# Mutations in a minibinder designed against EspG

The target was the ESX secretion-associated protein EspG from Amycolatopsis: MWFASGETFFARRLAGMVAAATGRGLHVALAPEPVWLGENAKAKLARLAAADLDRYAGGEPEFREIAELLSNPAKARFGWRTDNRTGVRTGMLAAASWFGVAATATGDEIHVRTFRDRRLGDVLAEMLPAGIPKAAGNGVTALLSEINGDDGDDVLDLPISKEVRQIQRLAAQQTLAAAELHVGDDPRPLRVFDTESGRWAVRTKPYNDDEVITVTPAGIKEIGDLLEAR

The starting design was an 89-residue minibinder: MVEKIELEDEDDDYEIYIANFRRGDITYYLIFFIRKDIDEEIREELKEMVERIDPDNVKIDELREVSRFASKNGIYVYISFAYNEENSQ

The two are predicted to dock like this:
């Protein structure tokens, strides 16, 4: 049901009903892969979706409020995770007004549930698979320019630091899955990498004309805290 | 109950097909928008997939398979449902 376990929708049905209810498409994290359609087909779909909405909303009166959160929420944490072994991409949205909505999109289906009294960052982080442990090892910080190993810069007087070597070794590991997690319209996502050594979080911030990159072992709890710190 | 996949309505660029399938108290409606210039092999494979489904006892995994095949091949499928009761309630 809507309140505890949620409900799974075929993605294009949900997209149609949300468009009928709000005048807008699904949030970018949930939107299904586009299939080009002509204007006559779009108009027919809009009519079908409006009828679907009327039938559905008659039994689930809170659906229209949920649809607003699924389309253009005022407060949101969202992202995508790609499993590199399978190629499966999962969209994830935690959104709130006076109540919360948690949604995940995998394949052509979207699971939607509601929640109360939870931090959005914690809700989003919990959508990541629980079976990947926090990585062992130390967090490291380095400049982006040092990590990229500029073309002729290896011959400069500047030695490669231990921190840069650690990041380079981590980057050489096989990435099992990767996620990018966003806080509203903040342009700097939190990136999460699941590797054979565990789960890592990567953040960037400006520093002079360069960027500082921090790579940190992080489990679901730490990722939730990082999403809330912004 | 099985209904043929027939043109219900036709756009200049698209053919539209409807298939209905039951699962318990639920009737699923699959509405396909298929470009007229689609590869015939893809059209025939979709038809075969749909025809293999028991119209009175559809499985959710069968609907997922149809949706996945359609998306992979540029066919738009809208899947909806309604609850059945004694009188088509």
């Amino acid at each position: 049901m809507w309140f505890a376990s949620g409900e799974t929708f075929f993605a294009r049905r949900l997209a149609g009903m949300v468009a009928a209810a709000t005048g807008r498409g699904l949030h970018v994290a949930l939107a299904p892969e586009p299939v080009w359609l002509g204007e006559n087909a779009k108009a027919k779909l809009a009519r079908l979706a409006a009828a679907d909405l009327d039938r559905y909303a008659g039994g689930e009166p809170e659906f229209r409020e949920i649809a607003e959160l699924l389309s253009n929420p005022a407060k949101a944490r969202f992202g995508w995770r790609t499993d590199n072994r399978t190629g499966v991409r999962t969209g994830m949205l935690a959104a709130a007004s006076w109540f919360g909505v948690a949604a995940t999109a995998t394949g052509d289906e979207i699971h939607v549930r509601t929640f109360r009294d939870r931090r959005l960052g914690d809700v989003l982080a919990e959508m990541l698979p629980a079976g990947i442990p926090k990585a062992a090892g130390n967090g490291v910080t380095a400049l982006l320019s040092e990590i990229n190993g500029d073309d002729g810069d290896d011959v400069l007087d500047l030695p490669i630091s231990k921190e840069v070597r650690q990041i380079q070794r981590l980057a050489a590991q096989q990435t099992l899955a990767a996620a990018e997690l966003h806080v509203g319209d903040d342009p700097r996502p939190l990136r999460v990498f699941d590797t054979e050594s565990g789960r890592w979080a990567v953040r960037t911030k400006p520093y002079n004309d360069d960027e500082v990159i921090t790579v940190t072992p992080a489990g679901i709890k730490e990722i939730g805290d990082l999403l809330e710190a912004r | 109950m099985v209904e043929k996949i027939e043109l219900e309505d036709e756009d200049d660029d698209y053919e539209i097909y409807i298939a209905n399938f039951r699962r318990g108290d639920i009737t699923y409606y699959l509405i396909f928008f298929i470009r007229k210039d689609i590869d015939e092999e893809i059209r025939e494979e979709l038809k075969e997939m749909v025809e293999r489904i028991d119209p009175d006892n559809v499985k959710i995994d069968e609907l997922r398979e149809v949706s996945r095949f359609a998306s992979k091949n540029g066919i738009y499928v809208y899947i909806s449902f309604a609850y059945n009761e004694e009188n088509s309630q």

The target site combined a hydrophobic patch (Leu37, Ala41, Leu45, Leu48, Ala49) with charged neighbors (Arg12, Arg13, Lys44, Asp52). The binder covered it with its strands, while its second helix met target Phe10, Asp108 and Glu109. All structures and binding effects are model predictions, so experiments could show something different. Mutations always refer to the binder.

## 1. p.Ile75Ala, p.Tyr76Gln, p.Ser80Val

Combining p.Ile75Ala, p.Tyr76Gln and p.Ser80Val gave a poorer predicted binder than the starting design. On the binder's fourth strand, Tyr76 had rested against target Arg12, Val35, Leu37 and Leu45. Gln76 hydrogen-bonded to Arg12 but left both leucines. Val80 replaced a hydrogen bond to target Asp52 with packing, and loop residue 75 lost its light touch on target Val35. The pose shifted, and binder Tyr78 also lost its bond to Asp52. No single mutation could be blamed.

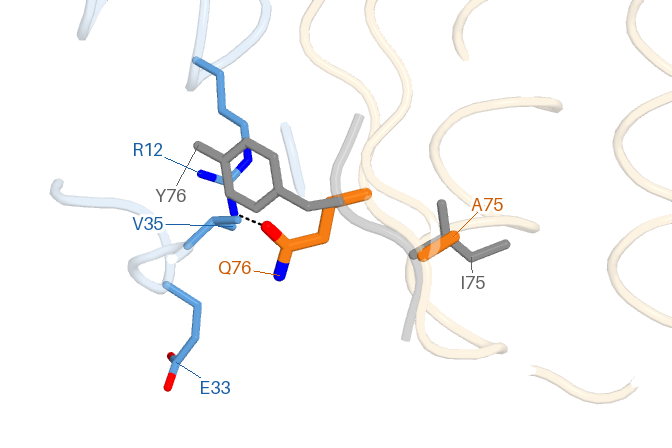
Mutations p.Tyr76Gln and p.Ile75Ala near target Arg12, Glu33 and Val35, with the old binder overlaid on the new pose (old side chains gray, new orange, target blue). These views use one predicted model apiece and draw its polar contacts as dashes; the text goes by what most predictions agree on, which may be fewer bonds.

## 2. p.Asp61Glu

With p.Asp61Glu, predicted affinity was essentially unchanged. Neither acidic side chain made a steady target contact from this position in the second helix. The starting design was retained.

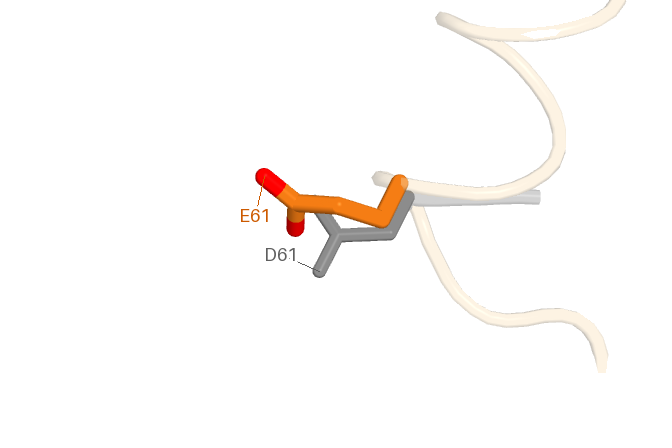
Mutation p.Asp61Glu, with no target residue close enough to draw.

## 3. p.Glu15Arg

Mutation p.Glu15Arg had little effect on predicted binding. This second-strand position did not engage the target before or after, which probably explains why it tolerated charge reversal.

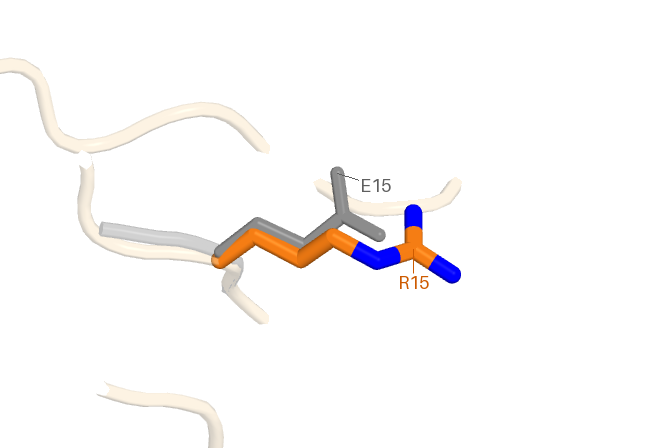
Mutation p.Glu15Arg, with no target residue in drawing range.

## 4. p.Phe81Leu

Mutation p.Phe81Leu was predicted to boost binding and gave the best design so far. Both side chains packed against target Arg13 from the fourth strand. The smaller leucine may have fitted more easily, although the contacts did not explain the gain.

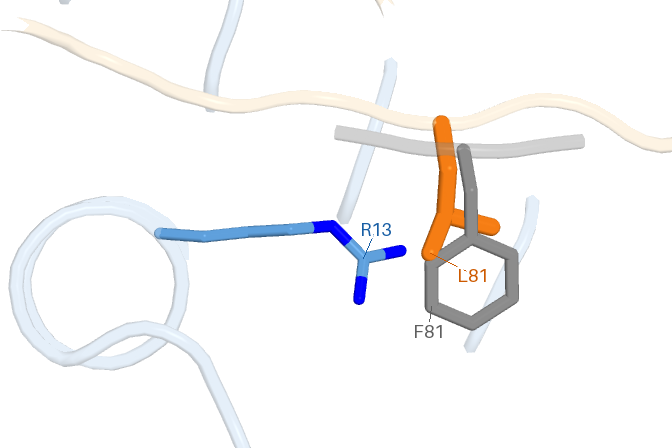
Mutation p.Phe81Leu beside target Arg13.

## 5. p.Tyr78Phe

Predicted affinity was far lower with p.Tyr78Phe, which was discarded. Tyr78, on the fourth strand, had lain among target Arg12, Arg13, Leu45 and Ala49 while hydrogen-bonding to Asp52. Phenylalanine kept that packing and added target Leu48, but lost all contact with Asp52. A salt bridge from binder Asp9 to target Lys44 did not compensate. Because only a hydroxyl was removed, the result suggests that this pocket needs a polar partner for Asp52 as well as a ring.

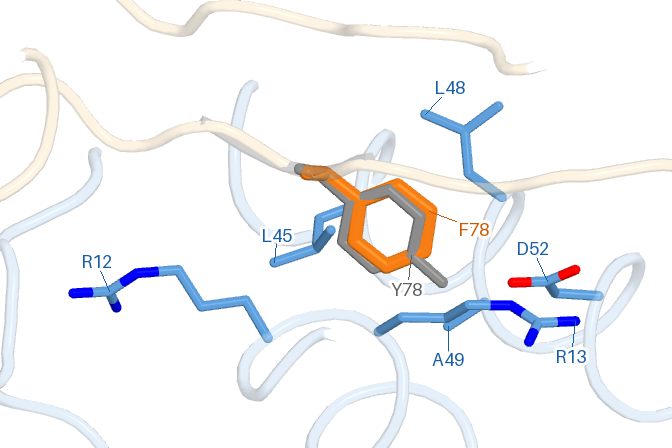
Mutation p.Tyr78Phe among target Arg12, Arg13, Leu45, Leu48, Ala49 and Asp52.

## 6. p.Val77Leu

The p.Val77Leu mutant was a better predicted binder and became the best design so far, retaining Leu81. Both valine and leucine only grazed target Arg12 from the fourth strand, so the contacts offered no explanation. An indirect effect on the neighboring binder tyrosines was possible.

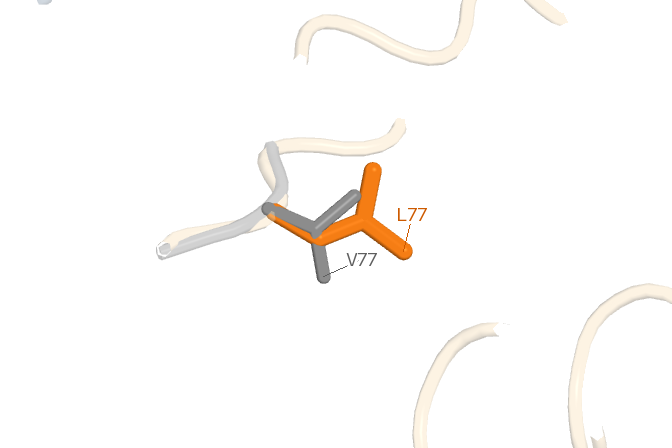
Mutation p.Val77Leu, with no target residue near enough to show.

## 7. p.Asp9Leu, p.Leu63Gly, p.Tyr78Trp

Together, p.Asp9Leu, p.Leu63Gly and p.Tyr78Trp were predicted to diminish binding sharply, and were dropped. The mutant could not be placed reliably on the target. Previously, first-strand Asp9 had brushed target Asn40 and Lys44, and helical Leu63 had packed on target Phe10. Glycine removes that packing group and tends to destabilize helices, while tryptophan is bulkier than Tyr78 and lacks its hydroxyl. Either could have contributed.

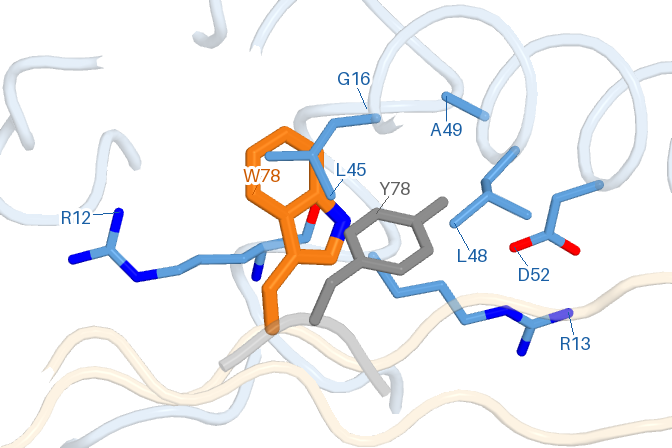
Mutation p.Tyr78Trp with target Arg12, Arg13, Gly16, Leu45, Leu48, Ala49 and Asp52.

## 8. p.Phe33Tyr, p.Tyr78Arg, p.Ile79Met

The mutant carrying p.Phe33Tyr, p.Tyr78Arg and p.Ile79Met was a much poorer predicted binder and was rejected. Its binding mode was uncertain. Third-strand Phe33 had covered target Ala41 and Leu45, a nonpolar surface that may not welcome a hydroxyl, and fourth-strand Ile79 had met target Phe10. Arg78 could in principle pair with target Asp52, but would bring positive charge near target Arg12 and Arg13. These effects were not separated.

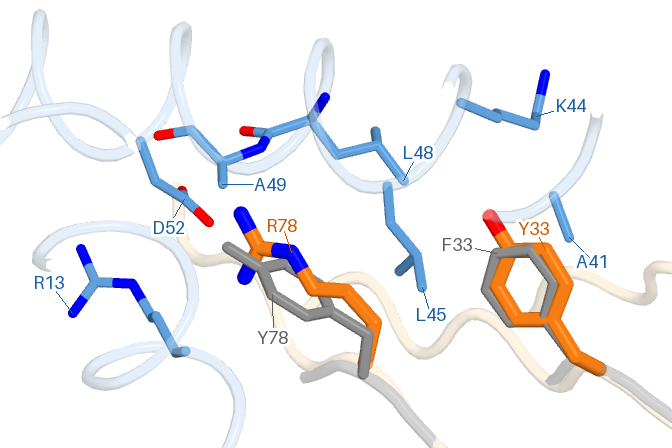
Mutations p.Tyr78Arg and p.Phe33Tyr overlaid on the earlier pose, with target Arg13, Ala41, Lys44, Leu45, Leu48, Ala49 and Asp52.

## 9. p.Tyr14Asn, p.Ser71Arg, p.Ala82Phe

With p.Tyr14Asn, p.Ser71Arg and p.Ala82Phe, predicted affinity was higher, and all three joined the best design so far. On the second strand, Tyr14 had by now only skimmed target Gly38, whereas Asn14 hydrogen-bonded to its backbone and packed on target Ala41. In the second helix, Arg71 turned a hydrogen bond with target Asp108 into a salt bridge. Fourth-strand Phe82 offered a larger face than alanine to target Arg55, and binder Asp13 gained contact with target Trp36. Each change was plausibly useful, but none was tested alone.

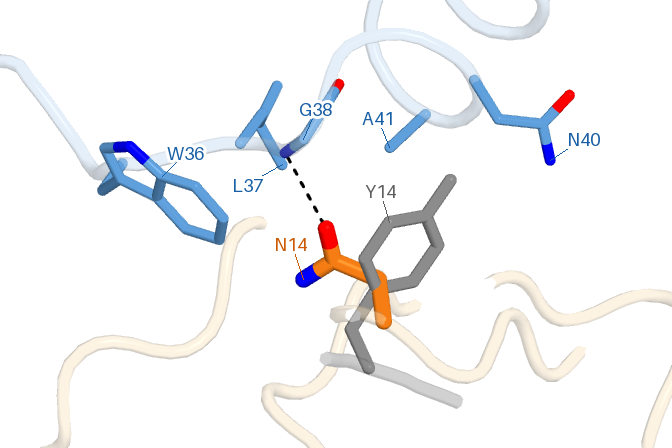
Mutation p.Tyr14Asn beside target Trp36, Leu37, Gly38, Asn40 and Ala41.

## 10. p.Glu85Pro

Mutation p.Glu85Pro left predicted affinity about level and was not kept. Neither residue held a target contact from this loop, which apparently accommodated proline's restricted backbone.

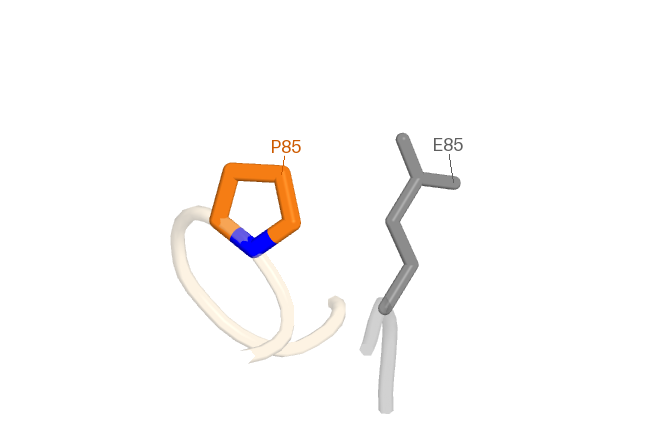
Mutation p.Glu85Pro with the old binder overlaid on the new pose and no target residue in range.

## 11. p.Asp13Gly

The p.Asp13Gly mutant was a comparable predicted binder and was not adopted. Glycine gave up most of this loop position's packing on target Trp36. Its neighbors may have compensated: binder Asn14 reached Trp36, while Asp12 took over from Asp11 against target Asn40 and hydrogen-bonded to the target's Ala41 backbone.

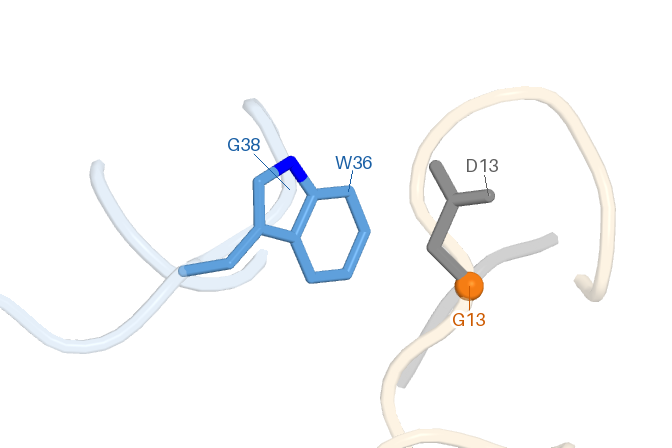
Mutation p.Asp13Gly near target Trp36 and Gly38.

## 12. p.Asp13Phe

Predicted binding changed little with p.Asp13Phe, so aspartate stayed. The ring kept the contact with target Trp36 and added Gly38. Since glycine, aspartate and phenylalanine fared alike, this side chain probably contributed little.

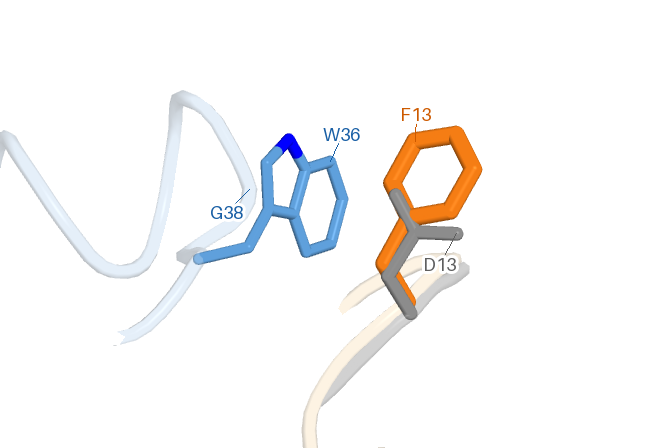
Mutation p.Asp13Phe near target Trp36 and Gly38.

## 13. p.Leu81Ser

Mutation p.Leu81Ser was roughly neutral for predicted affinity, and leucine was retained. Leu81 by now made only glancing contact with target Arg13 and Arg55. Serine hydrogen-bonded to Arg13 through both side chain and backbone, but binder Ser80 lost its bonds to target Asp52 and Arg55. The gains and losses may have cancelled.

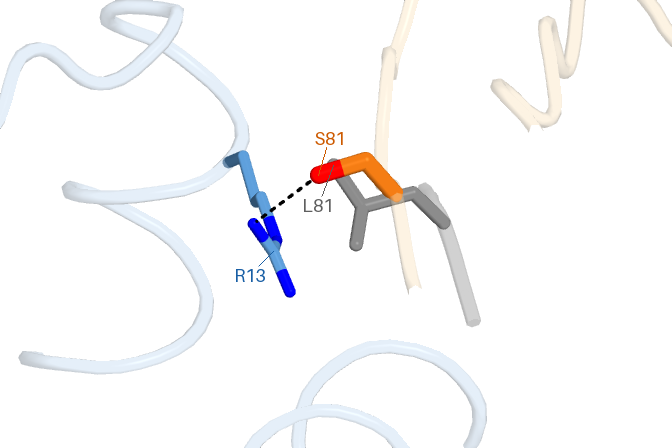
Mutation p.Leu81Ser beside target Arg13.

## 14. p.Asp9Glu, p.Leu77Tyr, p.Tyr78Arg

Introducing p.Asp9Glu, p.Leu77Tyr and p.Tyr78Arg made predicted affinity much lower, and the mutant was set aside. No dependable pose emerged. Asp9 and Leu77 had been marginal contacts for target Lys44 and Arg12, respectively, whereas Tyr78 had filled the pocket beside target Asp52. Losing that tyrosine was the likeliest cause, although a bulky Tyr77 might also have interfered.

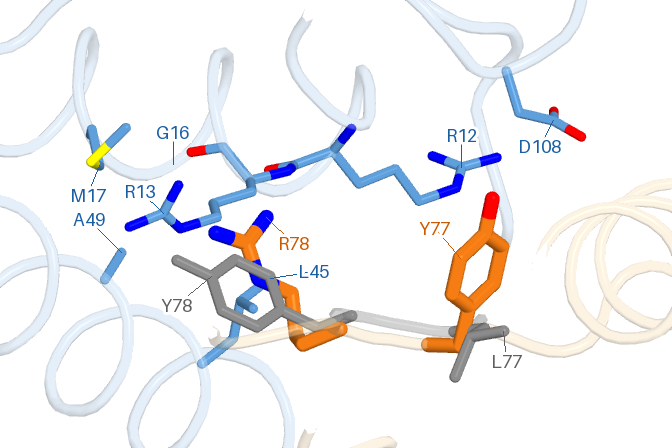
Mutations p.Tyr78Arg and p.Leu77Tyr overlaid on the earlier pose, with target Arg12, Arg13, Gly16, Met17, Leu45, Ala49 and Asp108.

## 15. p.Glu8Lys

Predicted affinity held steady with p.Glu8Lys, which was not carried forward. This first-strand position had no stable target contact with either charge.

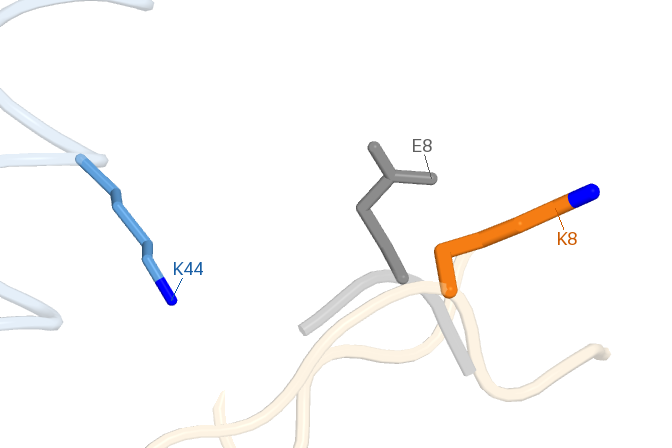
Mutation p.Glu8Lys with target Lys44.

## 16. p.Asn14Asp, p.Tyr76His, p.Leu81Arg

The combination of p.Asn14Asp, p.Tyr76His and p.Leu81Arg was predicted to diminish binding greatly and was abandoned. The binder's position was unresolved, leaving only inferences. Aspartate lacks the amide donor that Asn14 may have used at the target's Gly38 backbone. Histidine offers less nonpolar surface than Tyr76 to target Val35, Leu37 and Leu45, and Arg81 could repel target Arg13.

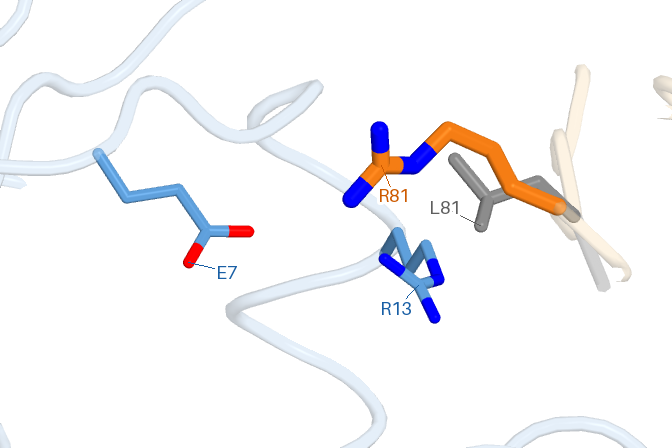
Mutation p.Leu81Arg overlaid on the earlier pose, with target Glu7 and Arg13.

## 17. p.Ser80Asn

With p.Ser80Asn, the mutant was an equivalent predicted binder, and serine stayed. Asparagine kept this fourth-strand position's hydrogen bond to target Arg55 but lost the one to Asp52. Binder Tyr78 stopped packing on Asp52 yet remained hydrogen-bonded to it, suggesting that the tyrosine's bond mattered more than the serine's.

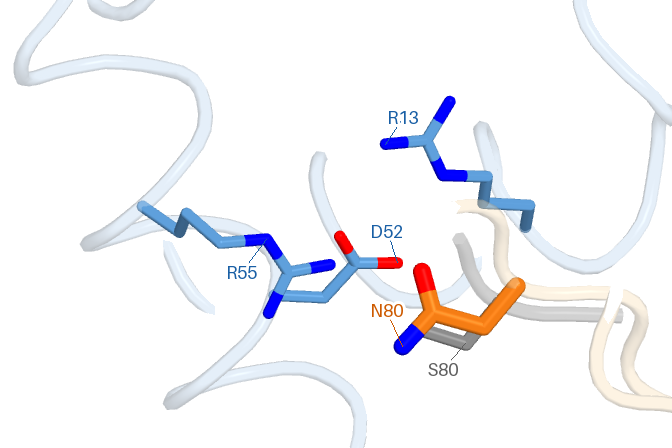
Mutation p.Ser80Asn with target Arg13, Asp52 and Arg55.

## Final design and requirements of the site

The best design overall was mutant 9, which carried p.Tyr14Asn, p.Ser71Arg, p.Val77Leu, p.Phe81Leu and p.Ala82Phe. It was a far better predicted binder than the starting design, with a confidently modelled interface.

Final sequence: MVEKIELEDEDDDNEIYIANFRRGDITYYLIFFIRKDIDEEIREELKEMVERIDPDNVKIDELREVSRFARKNGIYLYISLFYNEENSQ

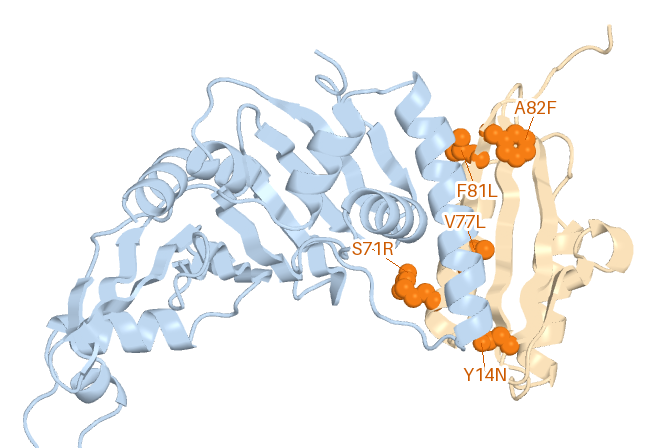
The final complex, with the target pale blue, the binder pale orange and side chains that differ from the start as orange spheres.

The predictions most clearly favored binder Tyr78, with its ring against target Leu45 and the nearby arginines and its hydroxyl on target Asp52. Around it, Tyr76, Phe33 and Ile31 covered the target's hydrophobic patch, while Leu63 and Ile79 met target Phe10. None of these five was tested alone, but every mutant altering one of them fared worse.

At the margins, the predictions favored leucine over valine at binder position 77 and over phenylalanine at 81, where serine also served. They favored Asn14, Arg71 and Phe82 as a set: an amide for the target's Gly38 backbone, a positive charge for its Asp108 and a ring for its Arg55. Binder Arg64 also paired with target Glu109. Binder positions 8, 13, 15, 61 and 85 tolerated the substitutions tried, and position 80 accepted asparagine.

The predictions argued most strongly against replacing Tyr78, even with phenylalanine, and more tentatively against shrinking or adding polarity to the side chains covering the target's nonpolar surfaces.